Interviewer: The target is tartronate semialdehyde reductase from Pseudomonadota, possibly just one domain of it: MKLGFIGLGIMGSPMAINLARAGHQLHVTTIGPVADELLSLGAVNVETARQVTEFADIIFIMVPDTPQVEEVLFGEHGCAKTSLQGKTIVDMSSISPIETKRFAQRVNEMGADYLDAPVSGGRNRGA

The starting design is a 94-residue minibinder: MSAAERKKAAKRALARAMPRSFELSMDVKDLFENYPISDEDRRSFARQAEAIADAYKSVVEGDLPDDEKVKEYEEIEKRIDALQEKVEKYEEEN

In silico complex, binder last:
């Protein structure tokens, strides 16, 4: 199964590594560096959310807040700049519930499923 | 269910299981780093967590029909729940 992962910060990077270790084909994008371990596991670093979306069947998003999720989905190089038909978007970011419903509606209208799956770090709030 | 609906269900099941698997790994790491634990018990928790990760990898790499993938991901979530409960109980008792 082809996966996308957008956002490789403190939480996103270890999550993506776990997916790659599980045997998923993974295309990734983030601001900043990509961990060497992730690349050694066969992940492909691409420049934009659109390119991630072109590859993947399921796209995971782990970014800081609502404005970043909106940019990832609908920005100039966002997921919605290519066909979303039949894709599944999984928003793991902690964002506004109202904006989550709005994003889900727009994504659903474009033919993709949208899941809100926020993740808490360990009980000490660390990776 | 149509083939399309079964595929959607399988994608949703994976999307639910993956964050839960990651949360378990963090809970186990937290136990090892922040609570008193014997080497024997640490190895036991590590083996149980590894078995769940191996089950997940087996579903990913296998050729199960979509409806069987859903069942396997749901079973993995139950195993995650059970191990998280053991971790919590261990922390409360130590």
């Amino acid at each position: 199964m082809k996966l996308g992962f957008i956002g490789l910060g403190i939480m996103g990077s270890p999550m993506a590594i776990n997916l790659a270790r599980a045997g998923h084909q993974l295309h990734v994008t983030t601001i900043g560096p990509v961990a060497d371990e992730l690349l050694s596991l066969g992940a492909v670093n691409v420049e934009t959310a659109r390119q991630v979306t072109e590859f993947a069947d399921i796209i995971f998003i782990m970014v800081p807040d609502t404005p970043q999720v909106e940019e990832v989905l609908f920005g100039e190089h966002g997921c919605a700049k290519t066909s979303l038909q039949g894709k599944t978007i999984v928003d793991m970011s902690s964002i506004s519930p109202i904006e989550t419903k709005r994003f889900a509606q727009r994504v659903n209208e474009m033919g993709a499923d949208y899941l809100d799956a926020p993740v808490s770090g360990g009980r000490n709030r660390g990776a | 269910m149509s083939a399309a609906e079964r595929k959607k269900a399988a994608k949703r099941a994976l999307a639910r299981a993956m964050p839960r698997s990651f949360e378990l790994s963090m809970d186990v790491k937290d136990l090892f780093e922040n609570y008193p634990i014997s080497d024997e018990d640490r190895r036991s928790f590590a083996r149980q967590a590894e078995a769940i990760a191996d089950a997940y990898k087996s579903v990913v790499e296998g050729d199960l029909p979509d409806d069987e993938k859903v069942k396997e991901y749901e079973e993995i979530e139950k195993r995650i729940d059970a191990l998280q409960e053991k971790v919590e109980k261990y922390e409360e008792e130590n």

How does it sit on the target?

Designer: Every structure and outcome here is computed, and none is measured. The binder's first helix supplies most of the interface. Its Ala15, Met18, Pro19 and Phe22 lie along a hydrophobic surface that includes target Met15, Phe60, Val90, Met92 and Val119. Binder Arg12 forms a salt bridge with target Asp113, while binder Asp27 and Glu91 pair with target Arg123. From the second helix, Tyr56, Lys57 and Val60 meet the target around Ala22 and His24. This design is the reference until a trial improves on it.

Interviewer: Claim: the variant with L14I, F22D and E91D is a better binder than the reference. Agree or disagree?

Designer: Disagree; it is predicted to bind worse. Binder Phe22 rests against target Pro14, Met15 and Val119, whereas aspartate keeps Met15 and hydrogen-bonds to target Asn18. Binder residue 14 moves from target His24 to Met1, residue 91 loses its salt bridge, and the pose shifts. No single substitution can be blamed.

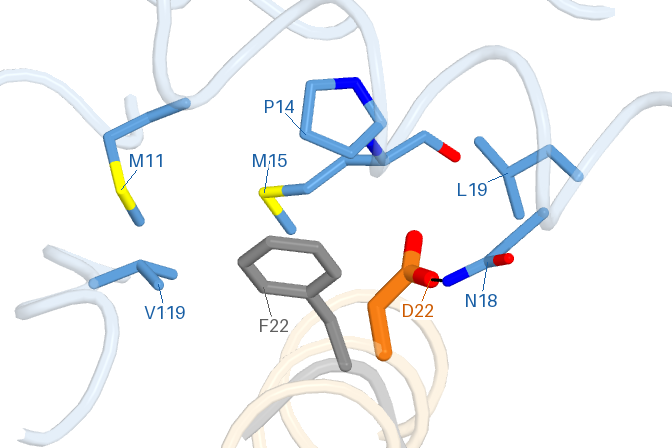
F22D, with the old side chain gray, the new one orange, and target residues including Pro14, Met15, Asn18 and Val119 blue. In every panel, a dashed line is a polar contact in that particular model; the description keeps to bonds found in a majority of the models.

Interviewer: Evaluate the effect of K8N, E23L and Y56F on affinity.

Designer: Predicted affinity falls steeply. Binder residue 8 lets go of target Asp113. Leucine at 23 still touches target Val119 but cannot make glutamate's hydrogen bond to the target's Ser120 backbone. Phenylalanine at 56 lacks the hydroxyl that bonds to target His24, and leaves Ala22 too. Any of these losses could contribute.

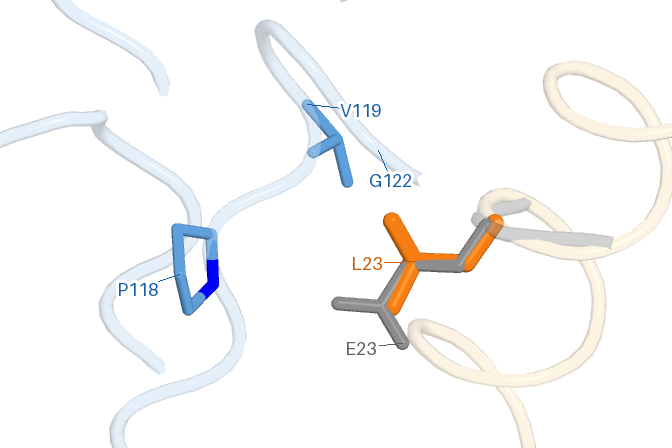
E23L near target Pro118, Val119 and Gly122, with the old binder laid onto the new pose.

Interviewer: Does M26Q strengthen or weaken the complex?

Designer: Neither, in the prediction. Binder Met26, on the first helix, only grazes target Gly121, and glutamine finds no lasting partner. A hydrogen bond appears between binder Ser25 and target Asn18 without evident benefit, so the reference stays.

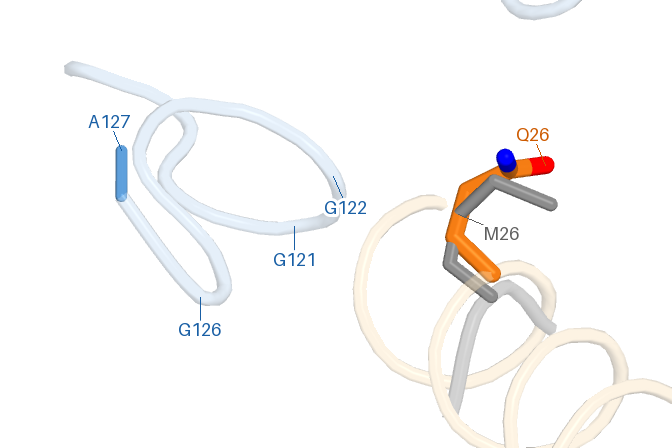
M26Q beside target Gly121 and Gly122.

Interviewer: Suppose I claim that F22N, S25T and V87A together make a better binder. Do you agree?

Designer: No, modelled binding is far worse. Asparagine at 22 hydrogen-bonds to target Asn18 but gives up Pro14 and Val119. Binder residue 25 skims target Asn18 either way, and residue 87, on the third helix, stays off the interface. The lost ring is the likeliest cause, though it isn't isolated.

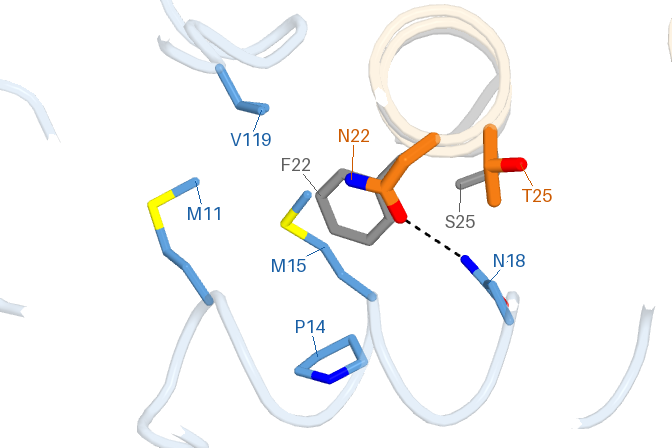
F22N and S25T with target Pro14, Met15, Asn18 and Val119.

Interviewer: What effect does F22R alone have on affinity?

Designer: Computed affinity drops sharply. Arginine still lies against target Pro14 and Met15 but misses Val119, and binder Ala15 parts from target Val90. A flexible, charged side chain is probably a poor replacement for a flat ring on this greasy patch.

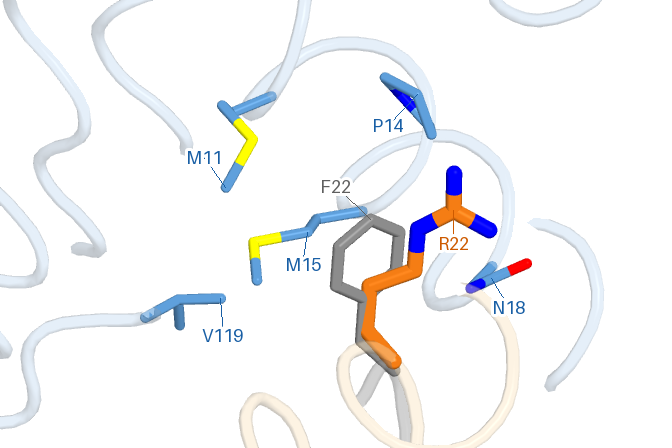
F22R among target Pro14, Met15 and Val119.

Interviewer: Is the complex stronger or weaker with D30I?

Designer: It is predicted to be about the same. Binder Asp30, further along the first helix, hydrogen-bonds to target Asn124, while isoleucine merely brushes the target loop from Gly121 to Arg123. That bond seems dispensable, but the substitution isn't kept.

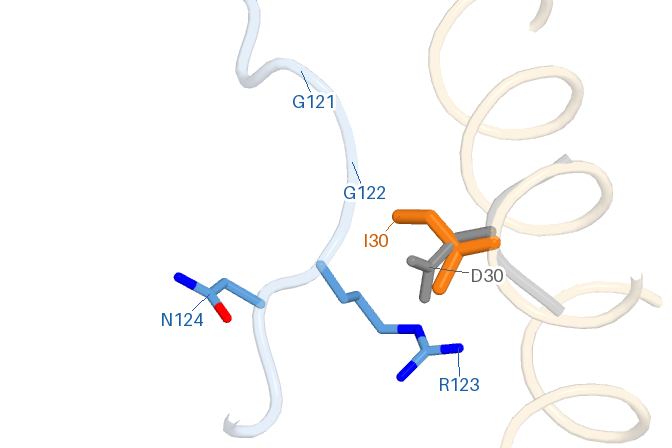
D30I alongside target Gly121, Gly122, Arg123 and Asn124.

Interviewer: Claim: the F22L variant binds better than the reference. Agree or disagree?

Designer: Disagree; it is expected to bind worse. Leucine keeps target Met15 and reaches Leu19, but loses Pro14 and Val119. Contacts also rearrange earlier in the helix, with binder Ala15 trading target Val90 for Ile58. Being hydrophobic is apparently not enough at 22.

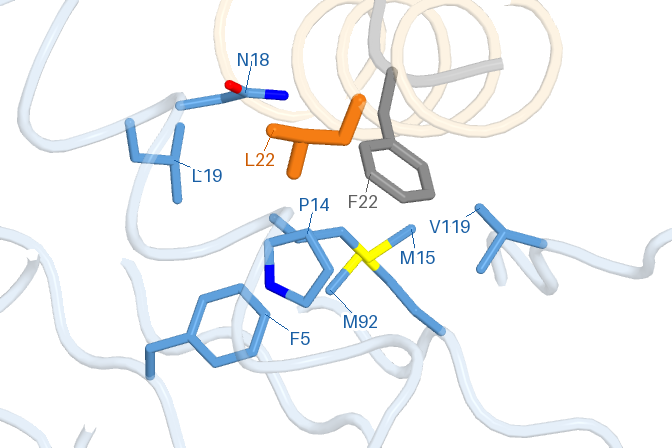
F22L with target Pro14, Met15, Leu19 and Val119.

Interviewer: Evaluate K11Y, P19I and Y56L together.

Designer: Predicted affinity decreases greatly. Binder Lys11 hydrogen-bonds to the backbone of target Gly86; tyrosine drops that bond and spreads over target Met1, Leu3 and Ile58. Isoleucine at 19 exchanges target Val119 for Met15, and leucine at 56 has no stable contact. The pose shifts, and binder Arg12 loses its salt bridge to target Asp113. The three effects can't be separated here.

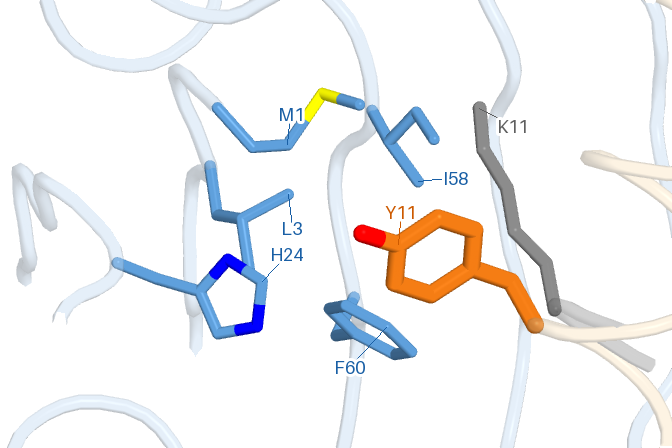
K11Y near target Met1, Leu3 and Ile58, with the old binder laid onto the new pose.

Interviewer: Do P19I, S21E and V87I strengthen or weaken the complex?

Designer: They strengthen it in the prediction, and this becomes the reference. Binder Glu21 hydrogen-bonds to target Asn18, where serine has no steady partner. Binder Ile19 keeps target Met92 but releases Val119, and binder Ile87 stays clear of the target. Nearby, binder Met18 gains target Leu3 and His24 while losing Met15. The new bond may help, as may removing a proline from a helix, but the credit belongs to the set.

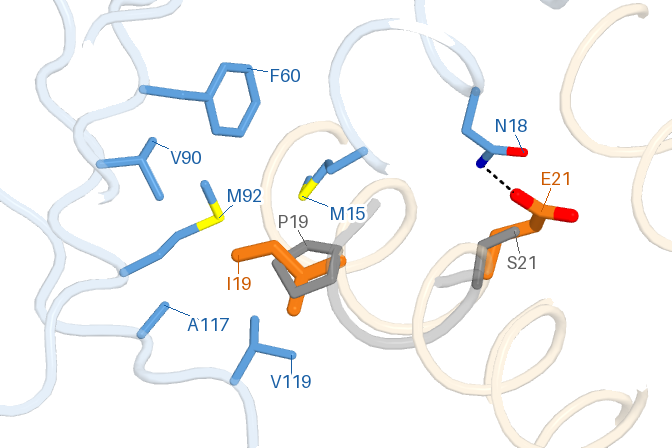
P19I and S21E with target Met15, Asn18, Met92 and Val119.

Interviewer: Would you agree that adding L14H makes a better binder?

Designer: No, predicted binding is about equal, so leucine stays. Either side chain leans on target Met1, which suggests some tolerance at this position.

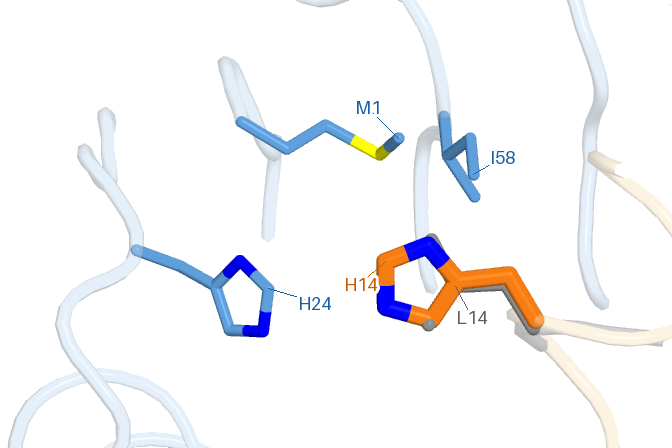
L14H beside target Met1, His24 and Ile58.

Interviewer: How does E91D by itself affect affinity?

Designer: It has no discernible effect on computed affinity and isn't carried forward. Binder Glu91 reaches from the third helix to target Arg123, and the shorter aspartate loses that salt bridge. Such pairs often contribute little when water competes for the charges, which may apply here.

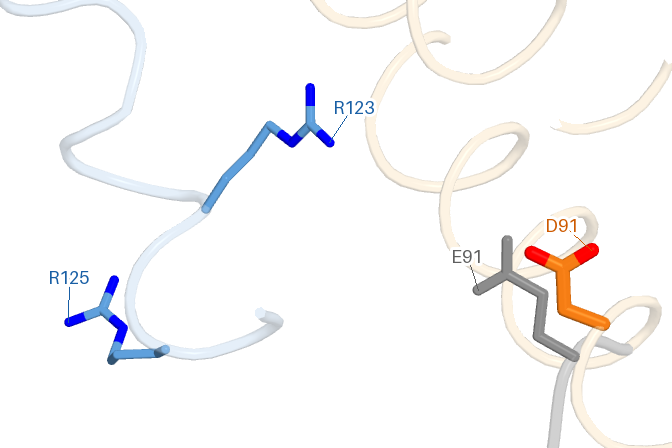
E91D with target Arg123 and Arg125.

Interviewer: Does F22M strengthen or weaken the complex?

Designer: It weakens the modelled complex. In this reference, binder Phe22 touches target Met11, Pro14, Met15, Asn18 and Val119. Methionine settles against target Met15, Asn18 and Leu19, and binder Val60 leaves target His24. Like leucine, methionine seems unable to span the patch that the ring covers.

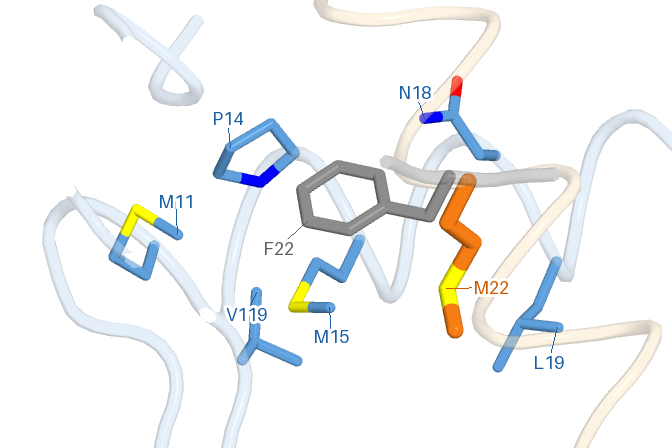
F22M among target Met11, Pro14, Met15, Asn18, Leu19 and Val119.

Interviewer: Claim: K8R, F22W and S25F improve on the reference. Agree or disagree?

Designer: Disagree; predicted binding is much worse. Binder Arg8 gains a salt bridge with target Asp113, but tryptophan at 22 loses target Met11 and Val119. Binder Phe25 hardly reaches target Asn18, and binder Glu21 no longer bonds to it. The larger rings may fit poorly together, although this trial doesn't test tryptophan alone.

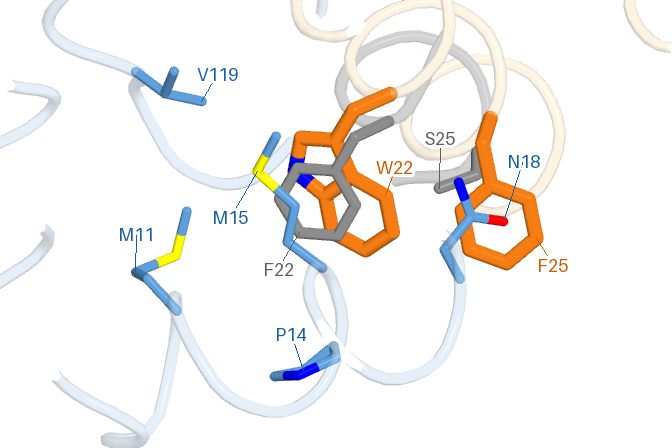
F22W and S25F near target Met11, Pro14, Met15, Asn18 and Val119.

Interviewer: Evaluate the effect of R12M, M18V and D30A.

Designer: Expected affinity decreases. Methionine at 12 keeps target Leu115 but cannot pair with Asp113. The shorter valine at 18 holds target Leu19 and Phe60 while losing Leu3 and His24. Alanine at 30 removes the salt bridge that aspartate makes with target Arg123 in this reference, and binder Glu21 loses its hydrogen bond. Lost packing, lost polar contacts or both could be responsible.

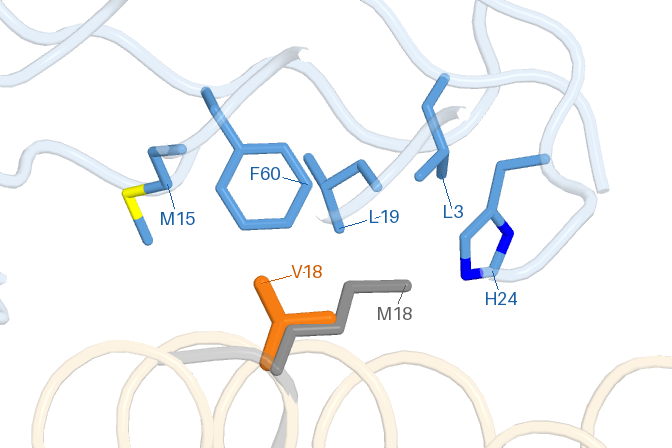
M18V with target Leu3, Leu19, His24 and Phe60.

Interviewer: Is the complex stronger or weaker with F22Q?

Designer: Weaker, by prediction. Glutamine retains target Met15 and hydrogen-bonds to Asn18, but abandons Met11, Pro14 and Val119. Binder Glu21 also loses its own bond to target Asn18. A polar contact apparently doesn't repay the missing hydrophobic coverage.

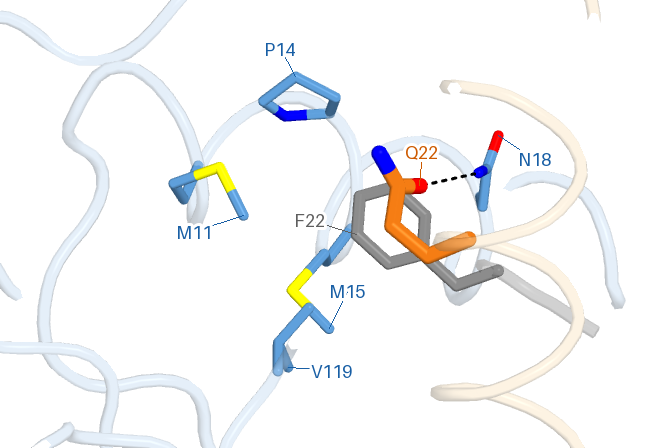
F22Q beside target Pro14, Met15, Asn18 and Val119.

Interviewer: Suppose I say that A15Q, E23D and E91Y give a better binder. Do you agree?

Designer: No, it is predicted to bind far worse. In the reference, binder Ala15 lightly touches target Val90 and Leu115, binder Glu23 lies against target Val119, and binder Glu91 pairs with target Arg123. The variant can't be placed reliably on the target, so there are no new contacts to explain the result.

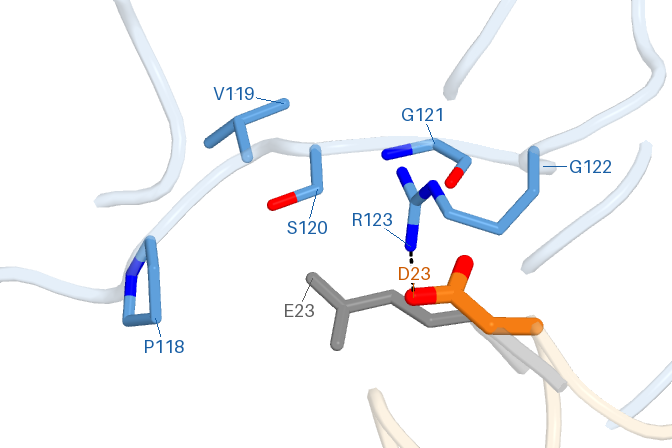
E23D near target Pro118, Val119 and Ser120.

Interviewer: What does Y56L alone do to affinity?

Designer: Predicted affinity increases, and this becomes the reference. Tyrosine touches target Ala22 and hydrogen-bonds to His24, while leucine makes no persistent contact, so the local contacts don't explain the gain. Binder Ile19 does now reach target Phe60, and perhaps the smaller residue lets the first helix settle better. Both Y56L and P19I also appear in the unfavorable trial with K11Y, which casts suspicion on that substitution, though the backgrounds differ.

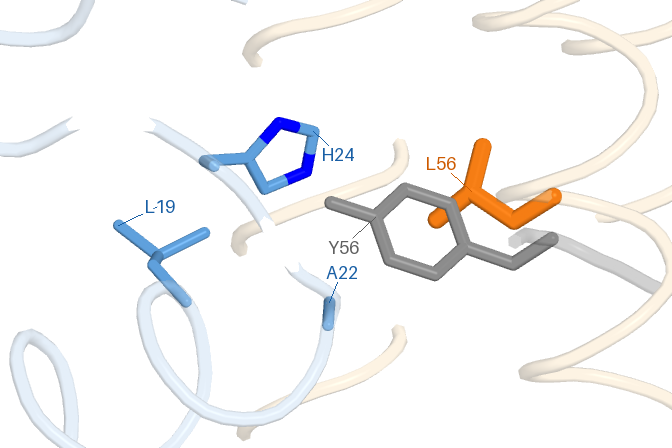
Y56L with target Leu19, Ala22 and His24.

Interviewer: On this reference, does F22L strengthen or weaken the complex?

Designer: It weakens the predicted complex severely and isn't kept. Leucine again trades target Pro14 and Val119 for Leu19. Binder Ile19 also slips from target Phe60 to Val90, and binder Glu23 loses its hydrogen bond to the target's Ser120 backbone. The ring may help hold its neighbors in place.

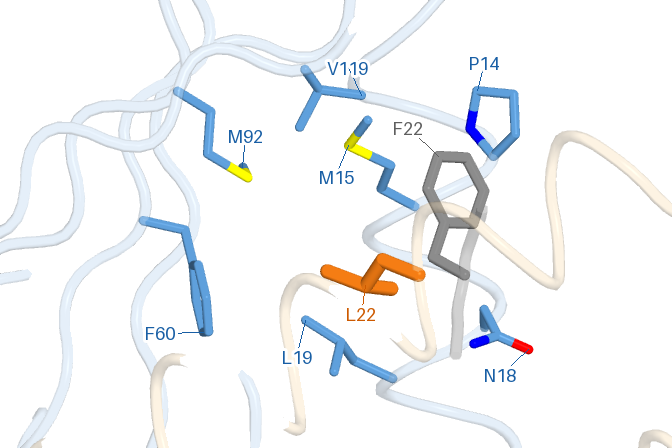
F22L among target Pro14, Met15, Leu19, Phe60 and Val119.

Interviewer: Which design comes out best overall?

Designer: The one carrying P19I, S21E, Y56L and V87I. It is predicted to bind far better than the start, with a confidently modelled interface. Its sequence is: MSAAERKKAAKRALARAMIREFELSMDVKDLFENYPISDEDRRSFARQAEAIADALKSVVEGDLPDDEKVKEYEEIEKRIDALQEKIEKYEEEN

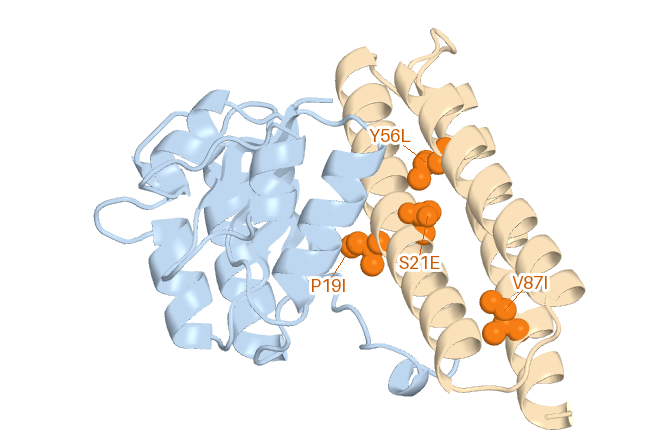
The whole final complex, with the target pale blue, the binder pale orange, and side chains that differ from the start as orange spheres.

Interviewer: So what does this target want from a binder?

Designer: The predictions favor a helix with a well-fitted hydrophobic face. The clearest preference is phenylalanine at binder position 22, spanning target Pro14, Met15, Asn18 and Val119. Every replacement tried there, alone or in combination, loses target Val119 and fares worse. Beside it, the best design has a long methionine at 18, reaching target Leu3, Leu19, His24 and Phe60, and isoleucine at 19, against target Met15, Phe60 and Met92.

Long polar side chains border that core. Binder Lys11 and Glu23 bond to the target backbone, binder Arg12 pairs with target Asp113, and binder Glu21 bonds to target Asn18. Their support, like that for 18 and 19, comes from combined substitutions and is less certain. At binder position 56, leucine is favored over tyrosine in the improved background, while 14, 26, 30 and 91 tolerate the single substitutions tried.

The predictions argue against exchanging the ring at 22 for a polar, charged or aliphatic side chain, and against removing several bordering contacts at once. They also caution against valuing a hydrogen bond or salt bridge merely because it is present.